Biochemist: The target is an ArsC/Spx/MgsR family protein from Enterococcus, with this sequence: MTNILYTITSSKACTDAFNWLTENHIPFYERRICKSSPLKQREILEILRLSENGFDDLLKRSIKTIEINEKQVTIENLSTNELIKSIAKNPSILRTPILANNRKMIIGFQTSEMGVFVPKNVRRYEITKLLETS

The starting minibinder, our first reference, is: MSEERRKAIEFVELAMKITARQIKQRFEIVELLEEMFKEAVKKFEESGGSGEAKKEFEEEVARIKLNVKVNLEHAKEDIKLLEMAIKAMKKLLQ

In silico complex, binder last:
Amino acid sequence: MTNILYTITSSKACTDAFNWLTENHIPFYERRICKSSPLKQREILEILRLSENGFDDLLKRSIKTIEINEKQVTIENLSTNELIKSIAKNPSILRTPILANNRKMIIGFQTSEMGVFVPKNVRRYEITKLLETS
Amino acid sequence: MSEERRKAIEFVELAMKITARQIKQRFEIVELLEEMFKEAVKKFEESGGSGEAKKEFEEEVARIKLNVKVNLEHAKEDIKLLEMAIKAMKKLLQ
């Protein structure tokens, strides 16, 4: 089982994650993401498979629109194929670091910024509570 | 109670919107994986079906199959959550 650390350049969080894994003797491969070596569709689909919330786990909350064909398009209006292509073309929209193996994924060394998003576990908990309240 | 009820309705509406979008994305991913399977078959046929190409094909098919299965499991969980949200909304609107 191989741990893959997906990183971008000039990221303190990615550097901190790299150093933490090394200092704790956790074996891993560093997959550096850049425009000359973008994430392949297959890599994105593997990360999505491990993701509890799909694209909502992978994309930065601070980014609401991206440029497609010289137009600003709201991320919520993009098709799945357009989202995959956008991650490959512009990796800065991706949350990093991502630590993954064939069973598990961890995103971010610290994910401090939240947009208007409700994770699945929170949605399930609150809805269950509403159903149990009479 | 009316403000608490209004906030609960807004929360459930948001939860339904997010959950429905994630369900749609899971099925769109499955459609993409089916296209990748078709491309894998085409590549294998073009290779002449040698032993090494067959092993690569079988490995790719196994990866695609696992990915389809897990995405469908996510969709199943999301559909259950959407059903719960609908029940909660009906209760709140009584």

Structural biologist: All the structures and binding effects here come from computer predictions, not from measurements.

Biochemist: What does Q22H do in the binder's first helix?

Structural biologist: It is predicted to be neutral, so the reference stays. Gln22 hydrogen-bonds to the target's Asp56, Arg123 and Asn53 backbone. Histidine still lies against Asn53 and bonds to Asp56, which suggests the other two bonds are dispensable.

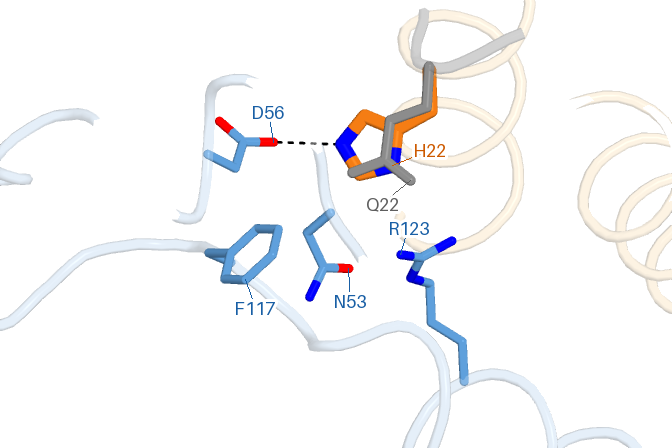
Q22H beside target Asn53, Asp56 and Arg123, with the old side chain gray, the new one orange and target residues blue. Dashes in these pictures mark polar contacts in a single prediction; the text follows the consensus of the predictions, so the two can differ.

Biochemist: And R26K/R63E/A85G?

Structural biologist: That variant is predicted to bind more weakly and is dropped. Binder Arg26 hydrogen-bonds to the target backbone at Leu48 and Ser51, Arg63 lies against target Arg42, and Ala85 grazes target Ile127. Lysine may not reproduce arginine's bonds, but the variant's placement is uncertain and no single edit can be blamed.

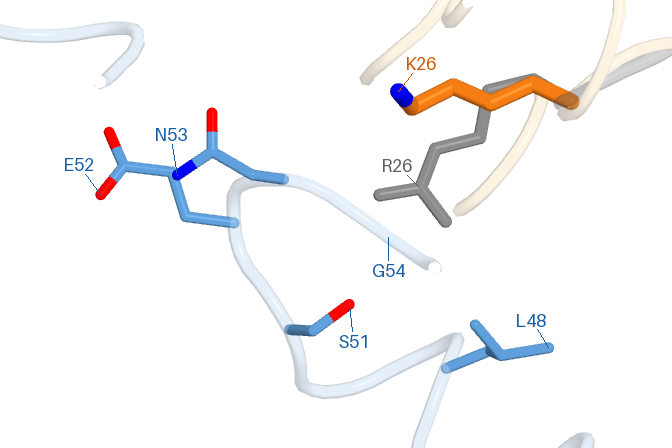
R26K near target Leu48, Ser51 and Asn53.

Biochemist: What about M84I, in the second helix?

Structural biologist: It is predicted to be harmless, without displacing the reference. Met84 rests on the target's Ile127, Thr128 and Leu131. The shorter, branched isoleucine reaches only Ile127, while binder Ala8 picks up target Leu130. Methionine's wider reach seems unnecessary.

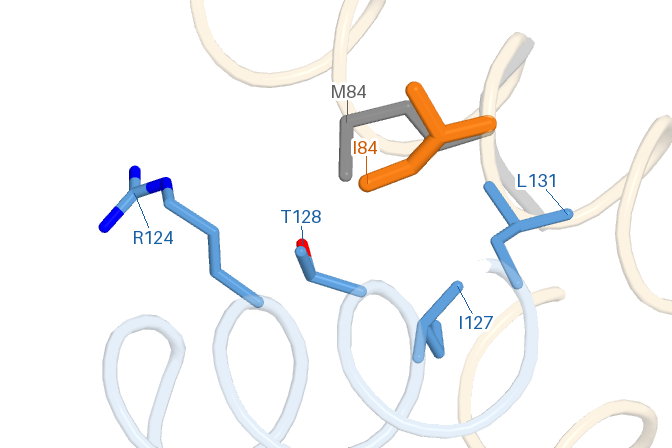
M84I with target Ile127, Thr128 and Leu131.

Biochemist: How does T19I/N67W/V70D fare?

Structural biologist: It is expected to be a stronger binder and becomes the reference. Ile19 leans on target Arg123, where threonine made a hydrogen bond. Asn67 bonded to the target's Leu45 backbone and touched Arg49, whereas tryptophan spreads across Arg42, Leu45 and Arg49 and bonds to Glu46. Asp70 keeps valine's contact with Arg49 and adds a salt bridge.

Elsewhere, binder His74 gains a bond to the target's Ser51 backbone, while binder Ile18 leaves Val118 and Gln22 loses its Asn53 backbone bond. Broader coverage and charge pairing are plausible reasons for the gain, but the edits share the credit.

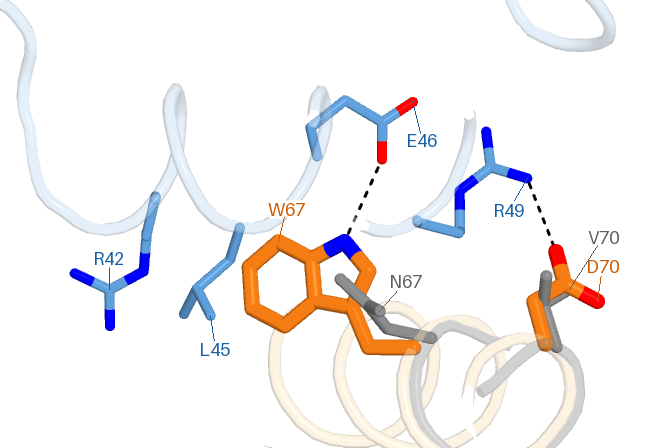
N67W and V70D with target Arg42, Leu45, Glu46 and Arg49.

Biochemist: Does K87M change anything?

Structural biologist: The prediction is neutral, and we keep the reference. Binder Lys87 only brushes target Leu131, and methionine finds no lasting partner, so little seems to be at stake.

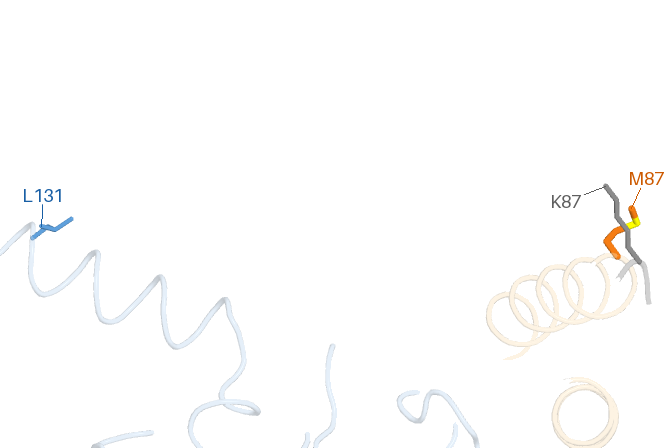
K87M near target Leu131.

Biochemist: What happens with K55E/M84E?

Structural biologist: The pair is predicted to be beneficial and is carried forward. Binder position 55 has no persistent target contact as either lysine or glutamate, and Glu84 gives up methionine's contacts with target Ile127 and Leu131. The contacts don't explain the gain, though that hydrophobic patch again looks dispensable.

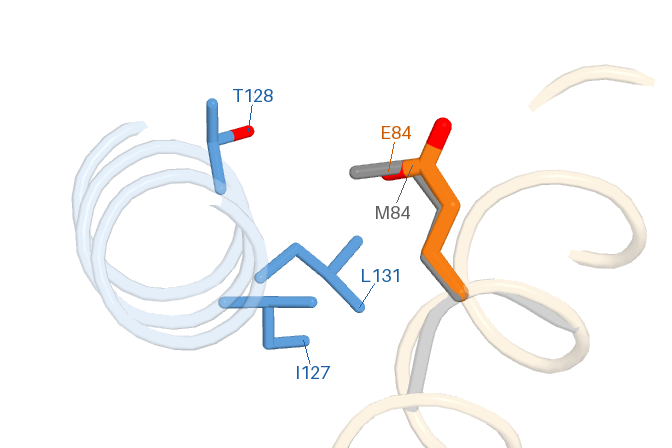
M84E with target Ile127, Thr128 and Leu131.

Biochemist: And W67D on that background?

Structural biologist: It is expected to bind about as well, so Trp67 stays. Aspartate gives up the ring's contacts with target Arg42, Leu45 and Glu46, and sits near Glu46's like charge. However, it forms a salt bridge with Arg49, and binder Leu32 gains contact with Leu45. These changes may offset one another, so a large ring is apparently not the only option.

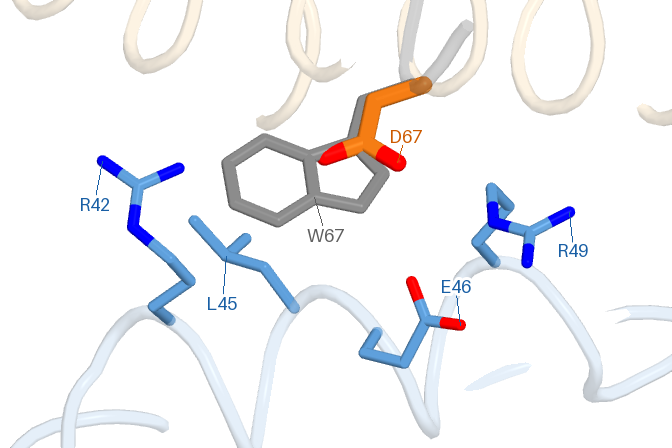
W67D among target Arg42, Leu45, Glu46 and Arg49.

Biochemist: What is the prediction for A8L/R26V/E60Q?

Structural biologist: It is expected to be a much weaker binder and is discarded. Binder Ala8 has no regular target partner, but valine cannot make Arg26's side-chain bonds to the Leu48 and Ser51 backbone, and glutamine lacks the charge for Glu60's salt bridge with target Arg42. Either loss could matter, though the edits aren't separated and the variant has no reliable modelled position.

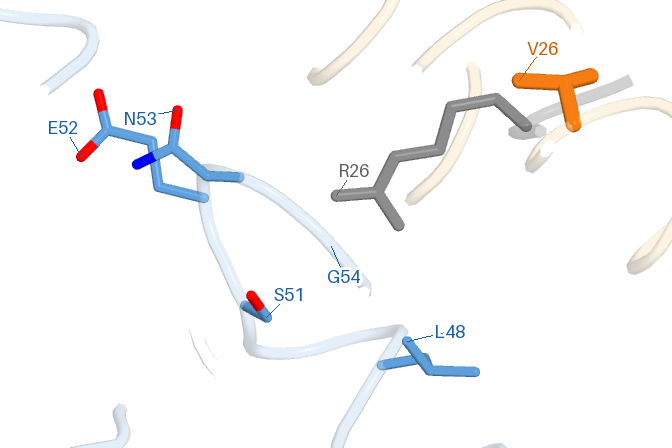
R26V, with the variant laid onto the earlier design's pose, near target Leu48 and Ser51.

Biochemist: How about I29M?

Structural biologist: That edit is predicted to be harmless but brings no gain, and the reference stands. Both binder side chains sit against target Leu48, which seems to accept a branched or an unbranched hydrophobic neighbour.

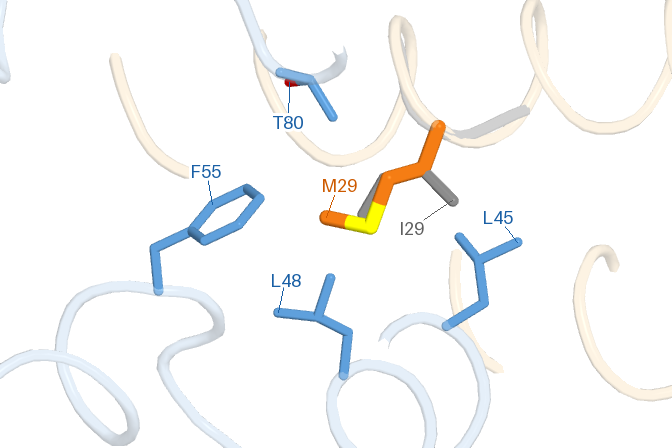
I29M with target Leu45, Leu48, Phe55 and Thr80.

Biochemist: What does R21H do?

Structural biologist: It is expected neither to help nor to hurt, and isn't adopted. Binder Arg21 forms a salt bridge with target Asp56, while histidine merely skims Glu76. The bridge therefore looks expendable on its own.

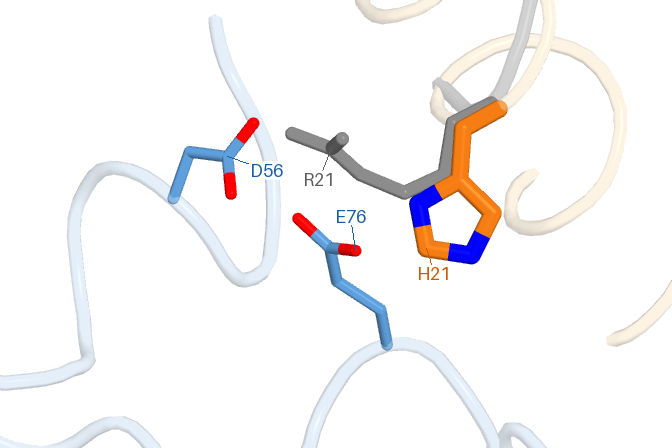
R21H with target Asp56 and Glu76.

Biochemist: And D70N?

Structural biologist: It is predicted to be neutral, so we keep Asp70. Asparagine has nearly the same shape and still lies against target Arg49, with a hydrogen bond replacing the salt bridge. A polar partner seems sufficient, even without a charge.

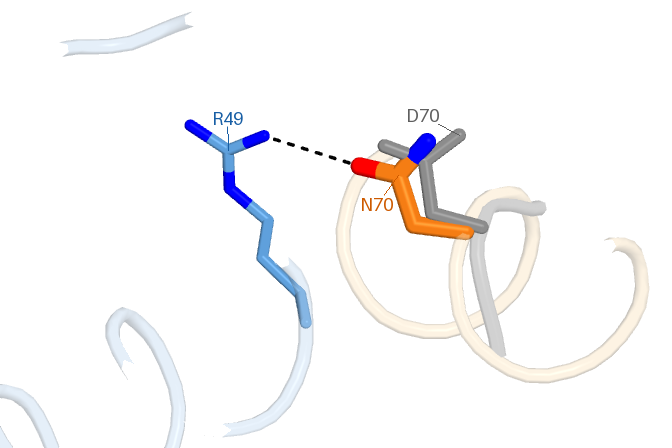
D70N beside target Arg49.

Biochemist: What comes of E28D?

Structural biologist: This variant is predicted to bind more tightly and takes over as the reference. Both binder residues touch target Thr80 and hydrogen-bond to it, so no new contact explains the gain. Aspartate is one methylene shorter, and may make the same bond with less flexibility to give up.

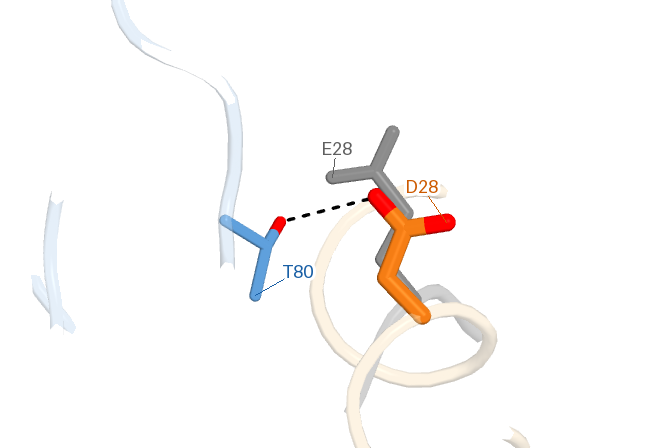
E28D beside target Thr80.

Biochemist: How does R21Y compare?

Structural biologist: It is predicted to be deleterious, and Arg21 stays. Tyrosine trades the salt bridge with target Asp56 for a hydrogen bond to the Ile75 backbone, and binder Gln22 also loses its bond to Asp56. Histidine lost the bridge without a predicted cost, so the trouble may be the larger ring or the loss of both links to Asp56.

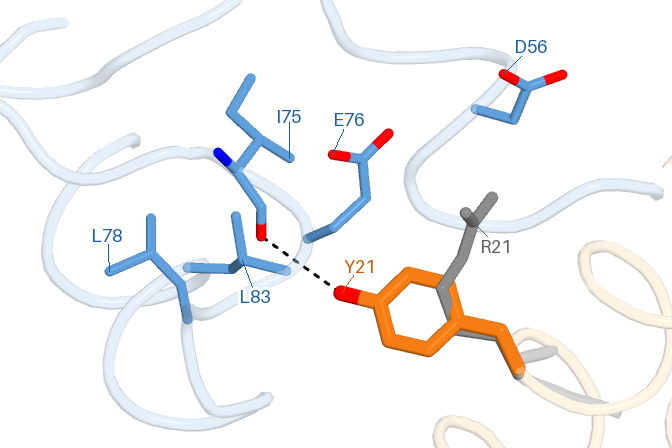
R21Y with target Asp56, Ile75 and Glu76.

Biochemist: What about Q25S?

Structural biologist: That is expected to hurt, so it is left out. Binder Gln25 lies against target Phe55, and serine does too. The partner is unchanged, but the much smaller side chain probably covers less of the aromatic ring.

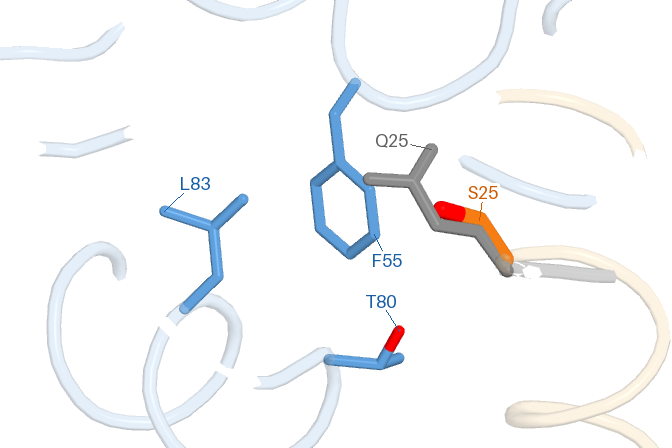
Q25S with target Phe55, Thr80 and Leu83.

Biochemist: And D28W?

Structural biologist: The variant is predicted to bind far more weakly, and Asp28 remains. Tryptophan touches target Thr80 and Asn81 but loses the hydrogen bond to Thr80. With aspartate also favored over glutamate, I infer that this spot suits a compact hydrogen-bond acceptor more than extra bulk.

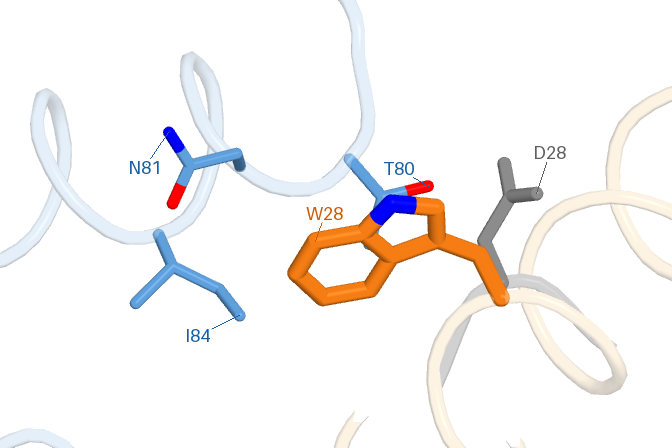
D28W with target Thr80, Asn81 and Ile84.

Biochemist: What do you get for I18K/R21H?

Structural biologist: Together they are predicted to be neutral, leaving the reference in place. Binder Ile18 hardly reaches target Asp56, whereas lysine rests on it and forms a salt bridge, although near the like charge of target Arg123. His21 has no stable contact, and binder Gln22 loses its Asp56 bond. Lys18 may take over as Asp56's partner.

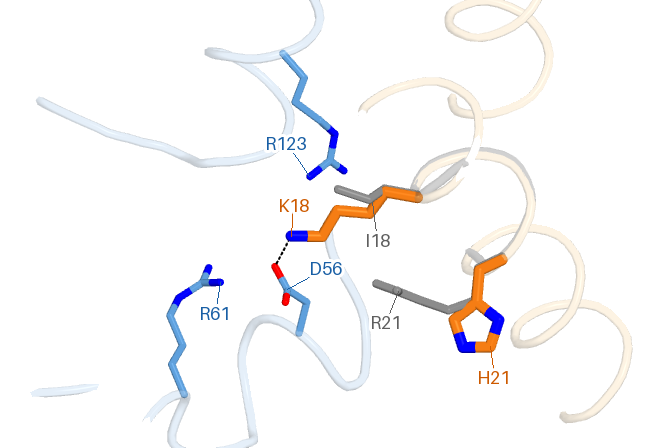
I18K and R21H, with the old binder laid onto the new pose, near target Asp56, Arg61 and Arg123.

Biochemist: What is the effect of D78N?

Structural biologist: It is predicted to be helpful and joins the reference. Binder Asp78 paired with target Lys120 in the starting design, but by now neither aspartate nor asparagine holds a contact with the target. The edit removes a negative charge, and the contacts leave its benefit unexplained.

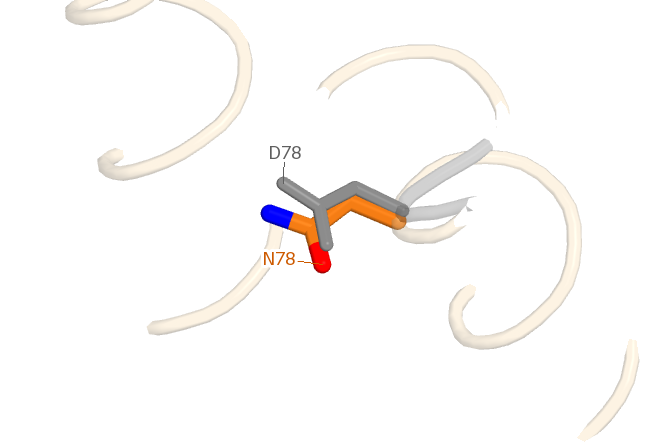
D78N, with no target residue close enough to be drawn.

Biochemist: How does R21L/W67N/D70E do?

Structural biologist: The combination is predicted to be harmful and isn't kept. Leu21 drops the salt bridge with target Asp56 and only grazes Glu76, while binder Gln22 loses both Asn53 and Asp56. Asn67 bonds to the target's Leu45 backbone and touches Arg49, but covers less than tryptophan. Glu70 preserves the Arg49 salt bridge, and binder Ile29 gains contact with Leu48. As with tyrosine at 21, Asp56 loses both partners, which may contribute, but no edit is isolated here.

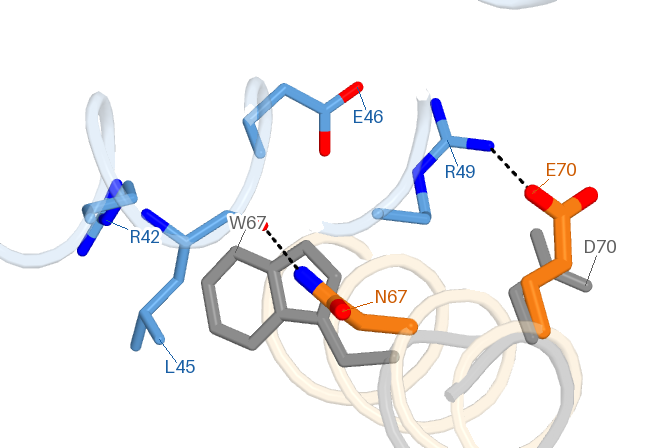
W67N and D70E with target Arg42, Leu45, Glu46 and Arg49.

Biochemist: And I18V?

Structural biologist: It is predicted to be neutral, so the reference is unchanged. Both binder side chains make only glancing contact with target Asp56, and trimming one carbon apparently costs little.

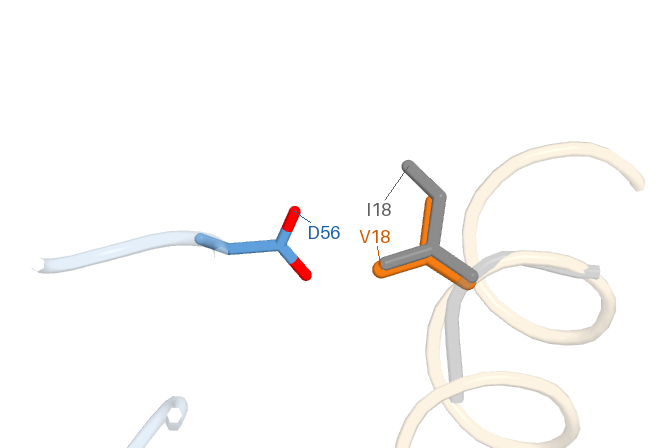
I18V near target Asp56.

Biochemist: Which design comes out best overall?

Structural biologist: The one carrying T19I/E28D/K55E/N67W/V70D/D78N/M84E. It is predicted to bind far more tightly than the start, with a confidently modelled interface. Its sequence is: MSEERRKAIEFVELAMKIIARQIKQRFDIVELLEEMFKEAVKKFEESGGSGEAKEEFEEEVARIKLWVKDNLEHAKENIKLLEEAIKAMKKLLQ

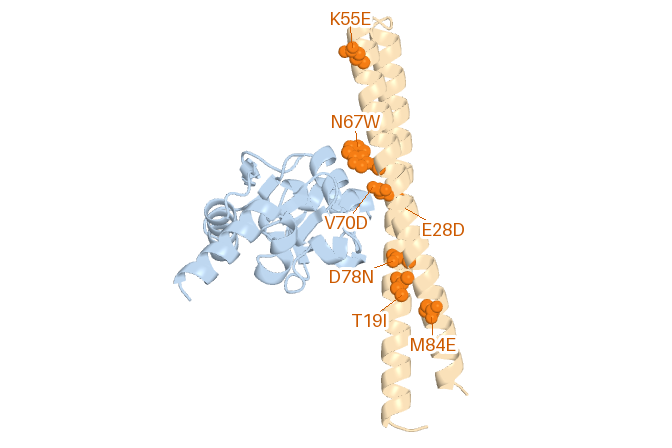
The final complex, with the target pale blue, the binder pale orange and side chains that differ from the start as orange spheres.

Biochemist: So what does this target want from a binder?

Structural biologist: The predictions favor an interface centred on the target's stretch from Arg42 to Asp56, plus Thr80. The starting contacts with its C-terminal region fall away.

On the binder's first helix, they favor a short acceptor, aspartate, at 28 for Thr80, and glutamine over serine at 25 to cover Phe55. Arg26 bonds to the target backbone and looks worth keeping, although it was only changed alongside other edits. Target Asp56 seems to need a polar partner, supplied by Arg21 and Gln22 or by lysine at 18. Hydrophobic Leu32 and Met36 cover target Leu45.

On the second helix, binder Leu66, Trp67 and Asp70 surround target Arg49, His74 bonds to the nearby backbone, and Glu60 pairs with Arg42. Position 67 accepts either a broad ring or an aspartate, and 70 accepts aspartate or asparagine. Asn78 and the Glu55/Glu84 pair are also favored, for reasons the contacts don't reveal.

The predictions argue against tryptophan at 28, tyrosine at 21 and serine at 25. More tentatively, they advise against replacing Arg26 or leaving target Asp56 without a partner.